Interviewer: What is the target, and where does the binder sit?

Designer: It is a SUN domain-containing protein from the fish Knipowitschia caucasica, possibly just one domain of it. A 75-residue minibinder pairs two of its strands with target strands and lays a helix alongside. All structures here are computed, as is every verdict on whether a mutation helps, harms or preserves binding; nothing is measured.

Interviewer: The target sequence is MYRSPSGVLRAQHYPLTPGQYWRMEGSSMQLFIAMATHIHISHVTIGHITAEQSPNGNISSAPKEFSVYGLKRFKGEETLLGKFEFQDNGESFQTFEVHEHMDTVFKFVRLQVENNHGSDYTCLYNFRVHGNLPTNPPPLF

The starting binder, our first template, is MRRRSVTITVDGPFESISDDDGDDLPAAEVVSPSDGVRHFALAWVPPKGSSPRVERLIERHLRRLERRYRRALRR

A model of the two together, with the target as the first chain:
Amino acid sequence: MYRSPSGVLRAQHYPLTPGQYWRMEGSSMQLFIAMATHIHISHVTIGHITAEQSPNGNISSAPKEFSVYGLKRFKGEETLLGKFEFQDNGESFQTFEVHEHMDTVFKFVRLQVENNHGSDYTCLYNFRVHGNLPTNPPPLF
Amino acid sequence: MRRRSVTITVDGPFESISDDDGDDLPAAEVVSPSDGVRHFALAWVPPKGSSPRVERLIERHLRRLERRYRRALRR
């Protein structure tokens, strides 16, 4: 399952602009995100232009299979949060639920795109991490 | 107590990454909409191969990010 309720995570009124992406030669790529504080991670999103928006009518450079890892510290132990697949015939923004390690906090996220939809290069337009700030303990007394 | 939600978005303007440049670009600053706090995250594409110089640069930026975030929370 690679869809989730769209209303919570659709965030935006900015359409993606064709050509405004991160490009890596080959079928795979990585992205690291460091956050200012630890969070609980509940969902991730990949955004991509649609085939209709694409100048050549396809999105073969879009990510396909990808894995998401959480880390507690820079270059620390990696925890697999999930493996997902971005559909080239689905919505422009696709959101995936993280079902494991929801009670753990992470300060770093690594996105590993494993392959794409048939291109010699891979483009990442948009990546989002959704979650919650840790709950503060109640005041004593 | 209700948990505060956060969304970290990495997007445009996107920086193109070229194999010819070998550049270790810092990427996007991200705002948490739920708290209005700016500079919540840093994103980057790791360079090919290991580079201690790049790692130190990233660590410096992370410390800067954390200080900005803490200052914003004290407001």
């Amino acid at each position: 399952m690679y869809r989730s309720p769209s209303g919570v995570l659709r965030a935006q009124h900015y359409p993606l602009t064709p050509g405004q992406y991160w490009r890596m030669e080959g079928s795979s790529m990585q992205l690291f995100i460091a956050m200012a504080t630890h969070i609980h991670i509940s969902h991730v999103t990949i955004g991509h232009i649609t085939a209709e928006q694409s100048p050549n009518g396809n999105i073969s450079s879009a990510p396909k299979e990808f894995s998401v890892y959480g880390l507690k510290r820079f270059k620390g132990e990696e925890t697999l949060l999930g493996k997902f697949e971005f559909q080239d015939n689905g919505e422009s923004f696709q959101t995936f639920e993280v079902h494991e390690h929801m009670d753990t906090v992470f300060k770093f996220v690594r996105l590993q795109v494993e392959n794409n939809h048939g291109s010699d290069y891979t483009c990442l337009y948009n990546f989002r991490v959704h979650g919650n700030l840790p709950t503060n303990p109640p005041p004593l007394f | 107590m209700r948990r505060r939600s956060v969304t970290i978005t990495v997007d445009g303007p996107f920086e193109s990454i070229s194999d010819d440049d070998g550049d270790d670009l810092p990427a996007a600053e991200v705002v948490s909409p739920s708290d209005g706090v700016r500079h919540f995250a840093l994103a980057w594409v790791p360079p090919k191969g290991s580079s201690p110089r790049v790692e130190r640069l990233i660590e410096r930026h992370l410390r800067r990010l954390e200080r900005r975030y803490r200052r914003a929370l004290r407001r």

What does the binder mutation F40H do?

Designer: The calculation sees no real difference, so the template stays. Either residue, on the fourth strand, makes a backbone hydrogen bond to target A36, which needs no particular side chain.

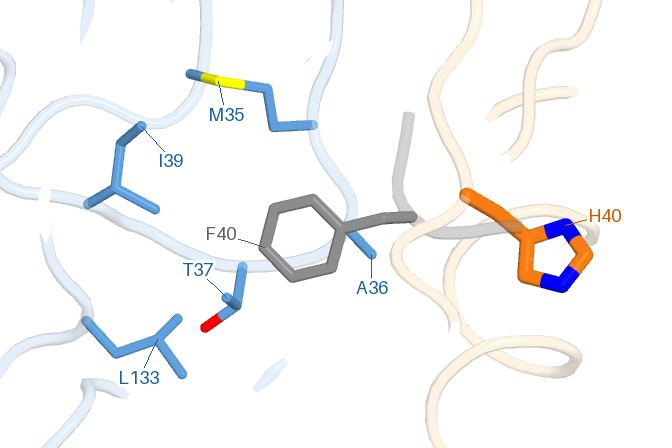
F40H near target M35, A36 and T37, with the old side chain gray, the new one orange and target residues blue. Only one of the repeated predictions is pictured each time, with dashes for its possible hydrogen bonds; the text counts only contacts that most of the models share.

Interviewer: And R3Y, in the opening loop?

Designer: It ties in silico and is not kept. Tyrosine rests against target N132 as arginine does, so the charge seems dispensable.

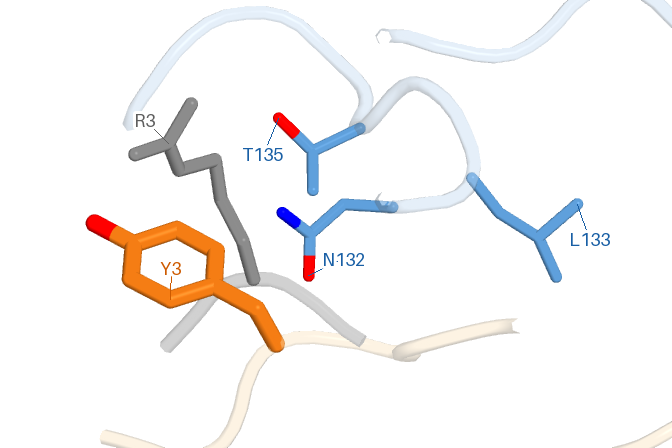
R3Y beside target N132, L133 and T135.

Interviewer: What about R3S/A27Y/P46Y/Y69I together?

Designer: That mutant is strongly disfavored by the calculation. Binder S3 still meets target N132, but Y27 loses a faint contact with target W22, Y46 keeps target F32 without Q30, and I69 trades target T37 for L140. Binder E66 also loses its salt bridge to target K107. No single mutation can be blamed.

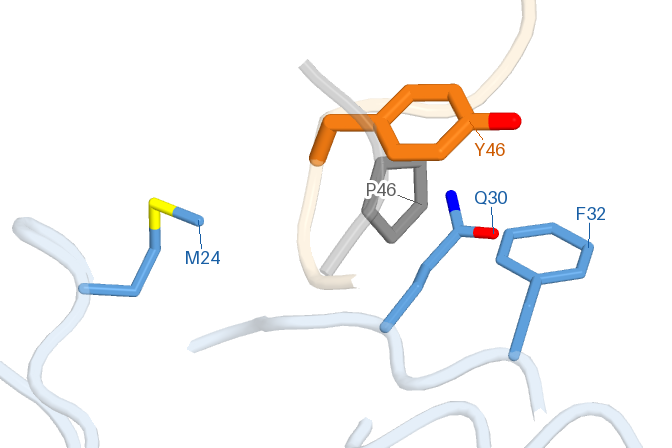
P46Y with target M24, Q30 and F32.

Interviewer: How does the loop mutation F14Y fare?

Designer: It is far inferior by the score. Phenylalanine packs against target W22, whereas tyrosine only grazes target S6 and R10. The pose shifts, and binder V10 loses its backbone bond to target F127. The added hydroxyl may be hard to accommodate in this nonpolar spot.

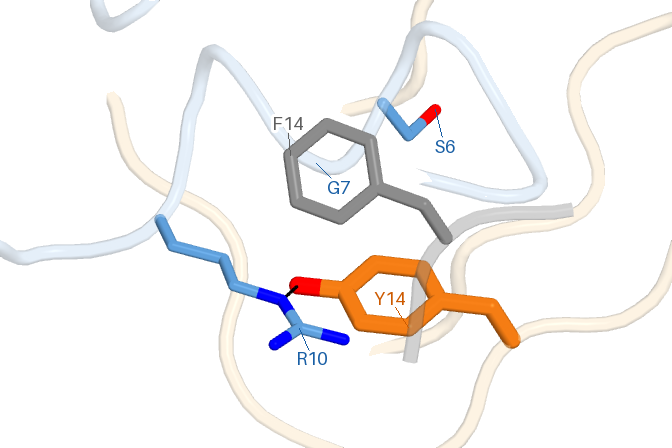
F14Y near target S6, G7 and R10, with the old binder laid onto the new pose.

Interviewer: And T9Y, on the first strand?

Designer: It is predicted to destabilize the complex greatly. Tyrosine keeps threonine's contact with target R128 and adds A11, but the binder shifts and its D11 loses a hydrogen bond to target Y14. The ring is probably too bulky here.

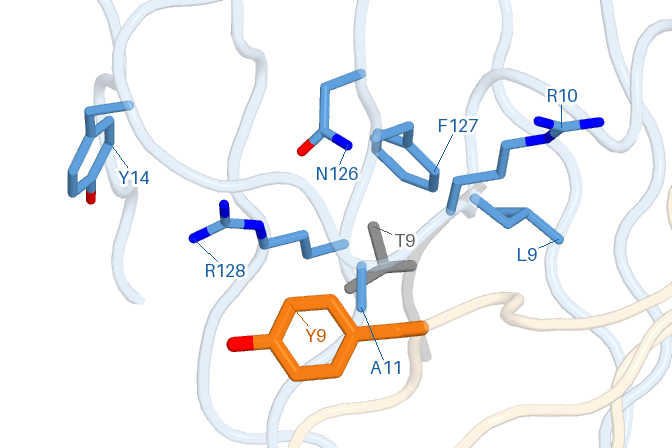
T9Y among target A11, Y14, N126 and R128.

Interviewer: What happens with Y69F, on the helix?

Designer: The score is essentially unchanged, and the template stands. Both rings lie against target A36 and T37, suggesting the hydroxyl adds little.

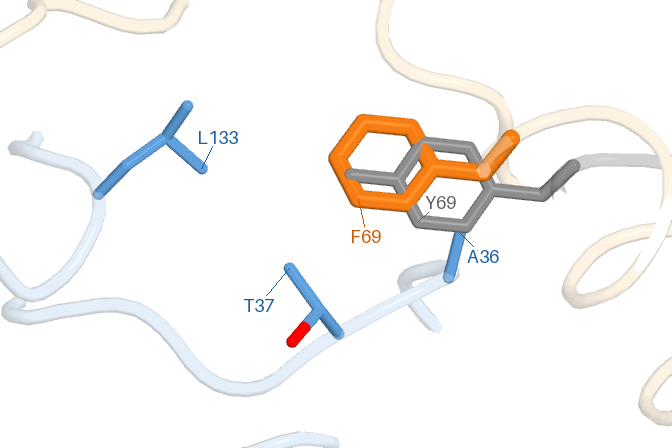
Y69F beside target A36 and T37.

Interviewer: What about R38E, on the fourth strand?

Designer: It outperforms the template in silico and replaces it. Neither side chain touches the target steadily. Binder V6 moves from packing on target G131 and N132 to L133, but the contacts do not really explain the gain.

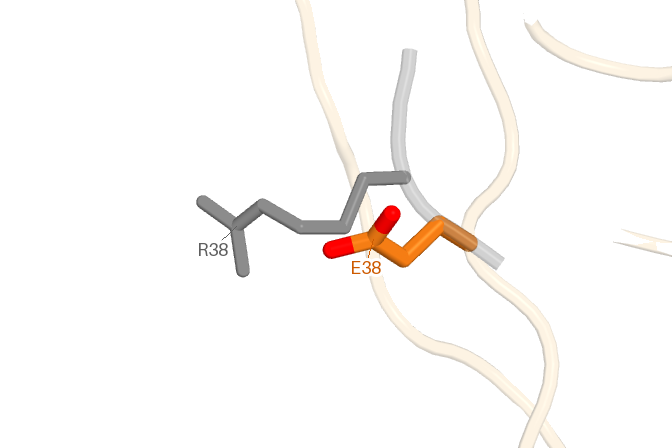
R38E, with no target residue close enough to draw.

Interviewer: And W44Y, along the same strand?

Designer: The calculation favors it, and it joins R38E in the template. Tryptophan touches target F32, I33, A34 and F74; tyrosine keeps only F32, with the same backbone bond. Perhaps the smaller ring fits more comfortably between strand and helix. More contacts need not mean a better design.

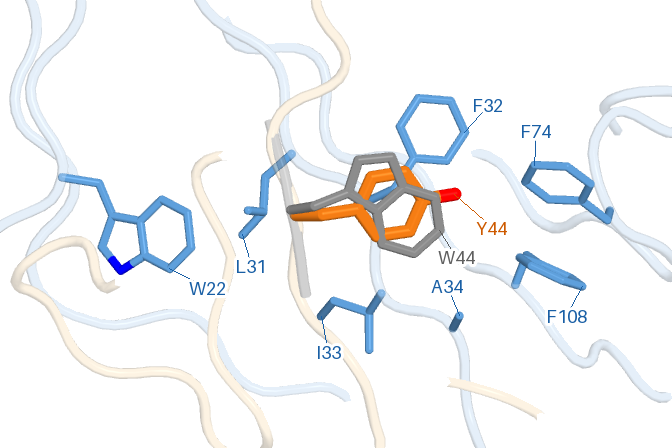
W44Y with target F32, I33, A34 and F74.

Interviewer: How does the helix take E55D?

Designer: Predicted stability holds level, so E55 stays. The shorter acid still reaches target F74 and forms the salt bridge with K75.

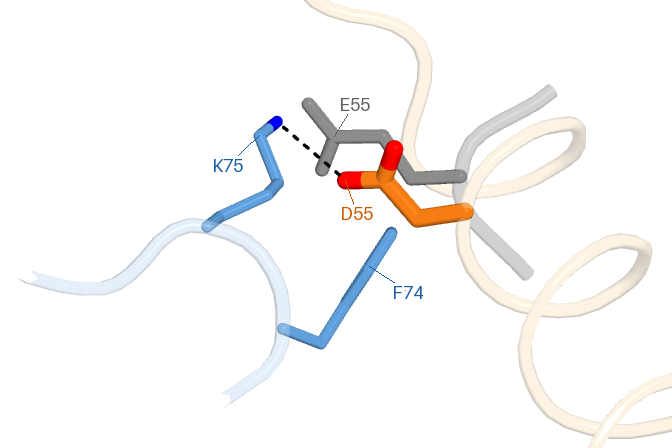
E55D beside target F74 and K75.

Interviewer: What does F40H do on this template?

Designer: This time it is inferior by the score. The backbone bond to target A36 survives, while contacts shift elsewhere: binder V6 exchanges target L133 for G131, and binder P46 leaves target Q30. The cause is unclear, but a mutation that is neutral in one background can cost in another.

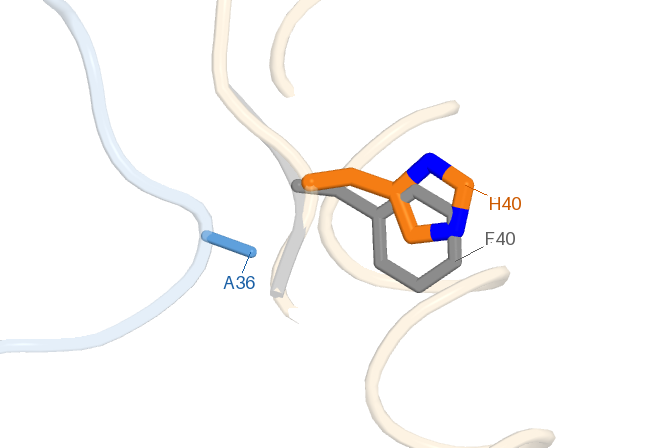
F40H next to target A36.

Interviewer: And I58F, in the helix?

Designer: It underperforms badly in silico. Isoleucine touches target F74, and phenylalanine reaches F32 and A34 too, but binder E55 loses target F74 and binder E66 loses target A36. I infer that the ring crowds the helix out of its seat.

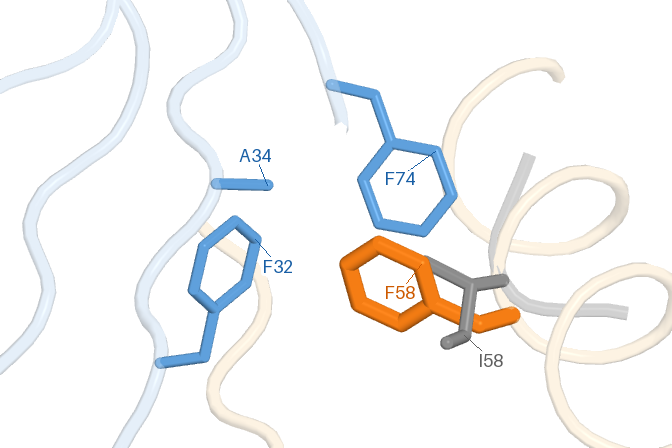
I58F with target F32, A34 and F74.

Interviewer: What comes of I8R/D11E/F14Y/F40V?

Designer: The calculation heavily disfavors it and cannot place the binder reliably, so the new contacts are unknown. In the template, I8 packs on target M35, D11 hydrogen-bonds to target Y14 and N126, F14 meets target W22, and F40 pairs with target A36. A charge beside methionine looks unsuitable, and F14Y already does poorly alone, but the effects cannot be separated.

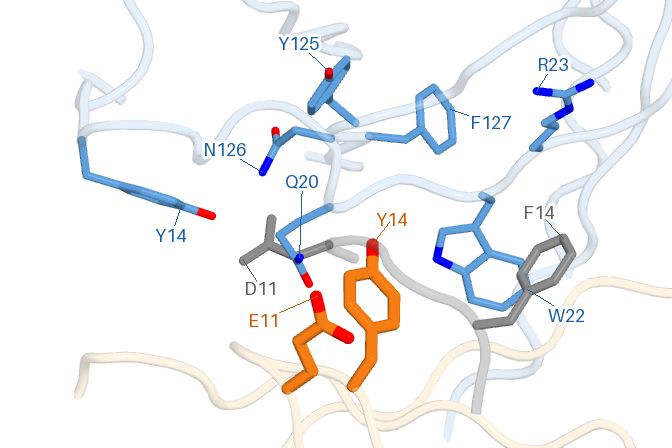
D11E and F14Y near target Y14, W22 and N126, with the mutant laid onto the earlier design's pose.

Interviewer: What about reversing a helix charge with E59R?

Designer: It is neutral by the score and is not adopted. Both residues lean on target F74, presumably through their nonpolar stems, which would make the charge secondary.

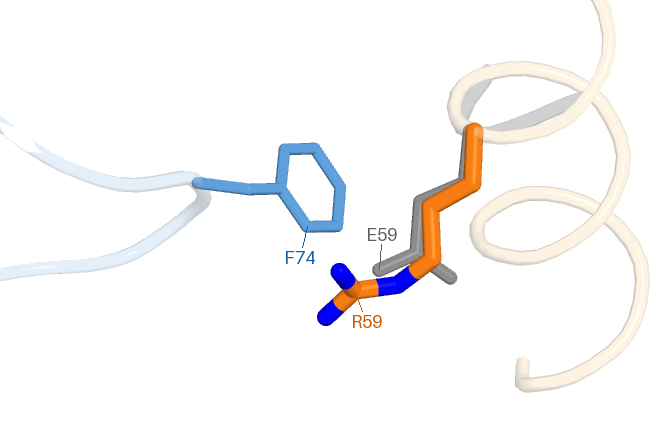
E59R against target F74.

Interviewer: And F14L?

Designer: It performs on a par with the template, which keeps F14. Leucine holds target W22 and adds L31, while binder P13 picks up target Y21. A nonpolar side chain seems sufficient, with or without a ring.

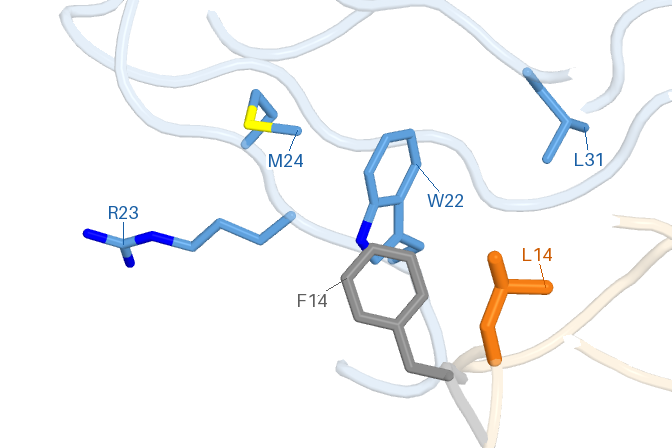
F14L with target W22 and L31.

Interviewer: How does A43F do, on the fourth strand?

Designer: A large destabilization of the complex is predicted. Alanine touches target W22, whereas phenylalanine lies against L31 and I33 instead. The space beside these paired strands probably suits only a small residue.

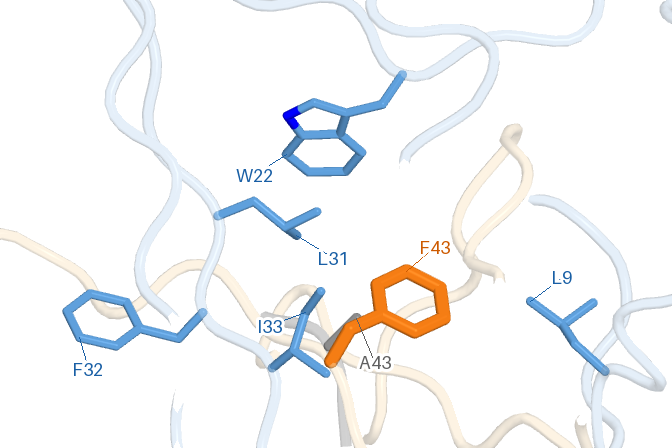
A43F among target W22, L31 and I33.

Interviewer: What about I58V?

Designer: The calculation rates it about equal, so I58 remains. Valine keeps target F74, although binder P46 loses target Q30. This position appears to tolerate shrinking much better than enlarging.

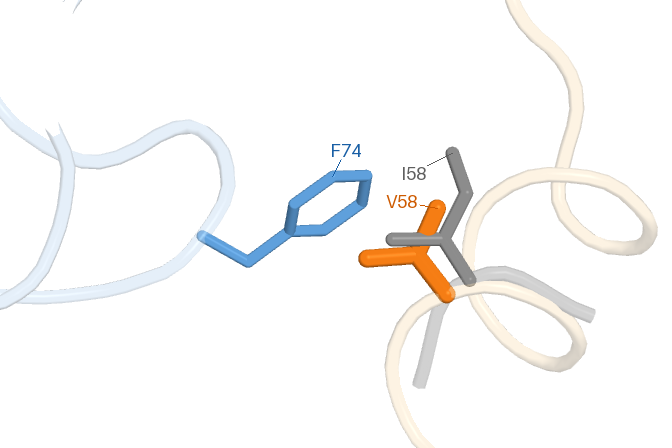
I58V beside target F74.

Interviewer: And the combination T9D/F14L/A28K/L62I?

Designer: It is superior by the score, and all four mutations enter the template. Where threonine merely packs on target R128, aspartate adds a salt bridge to it and hydrogen bonds to target Y14 and N126. Binder L14 touches target W22 and L31, K28 gives up alanine's contact with W22, and I62 retains target A34 and F108. The new polar network is a plausible reason, especially as F14L alone is neutral, but no mutant isolates T9D.

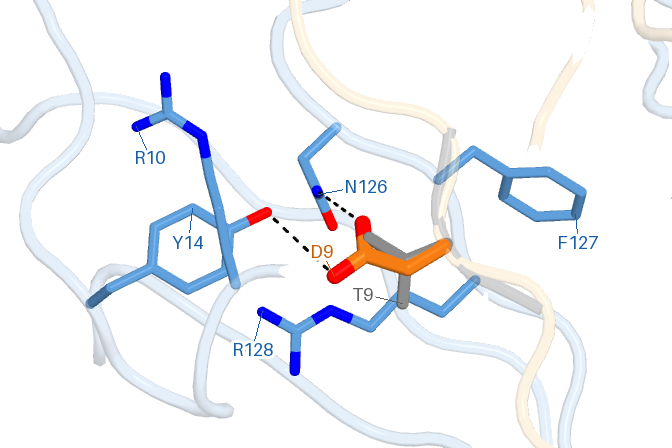
T9D with target Y14, N126 and R128.

Interviewer: What does nearby D11S do?

Designer: It makes no appreciable difference in silico, and D11 stays. Serine keeps the hydrogen bond to target Y14 and swaps the one to N126 for the backbone of Y125. A small polar group seems enough.

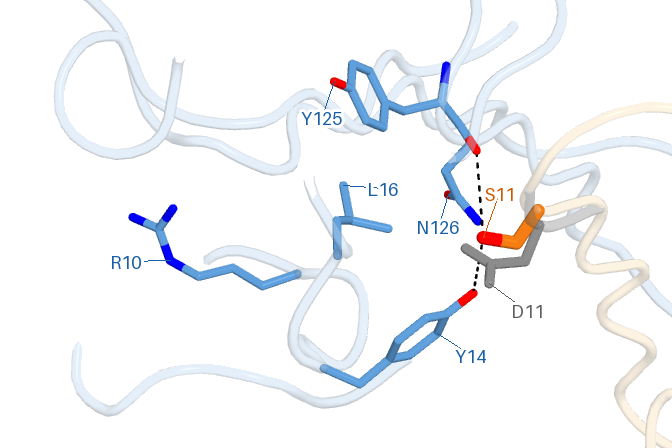
D11S near target Y14, Y125 and N126.

Interviewer: And P33R, on the third strand?

Designer: The complex is predicted to be about as stable, and the template is unchanged. Proline touches target L9 and arginine finds no lasting partner, so that contact looks expendable.

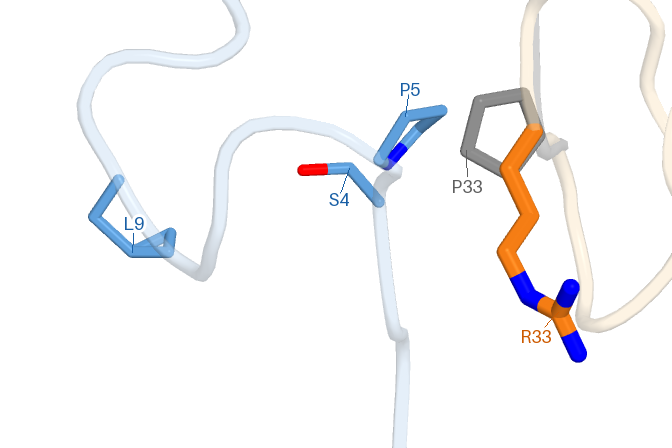
P33R near target S4, P5 and L9.

Interviewer: Which design comes out best overall?

Designer: The one carrying T9D/F14L/A28K/R38E/W44Y/L62I. It far outperforms the start in silico, and its interface is predicted with confidence.

Its sequence is MRRRSVTIDVDGPLESISDDDGDDLPAKEVVSPSDGVEHFALAYVPPKGSSPRVERLIERHIRRLERRYRRALRR

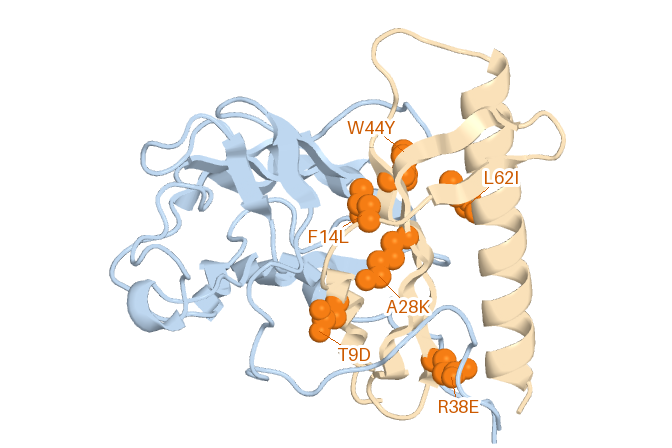
The final complex, with the target pale blue, the binder pale orange and side chains that differ from the start as orange spheres.

Interviewer: So what does this target want from a binder?

Designer: The predictions favor backbone pairing on two fronts: binder V6, I8 and V10 with target G131, V129 and F127, and binder F40, L42 and Y44 with target A36, A34 and F32. Nonpolar side chains accompany it, with binder I8 on target M35, V10 on target I33, and leucine or phenylalanine at binder 14 on target W22. Tyrosine is preferred to tryptophan at binder 44, and glutamate to arginine at 38.

Facing target Y14, N126 and R128, the best model has short polar residues: aspartate at binder 9, with aspartate or serine at 11. Along the helix, it has modest aliphatic residues at 58 and 62 against target F74, A34 and F108, acids at 55 and 66 for target K75 and K107, and a ring at 69 over target A36 and T37.

The predictions argue against tyrosine at binder 9 or 14, phenylalanine at 43 or 58 and, in the later background, histidine at 40. Extra bulk at those first four positions is heavily penalized in the models, even where it adds contacts.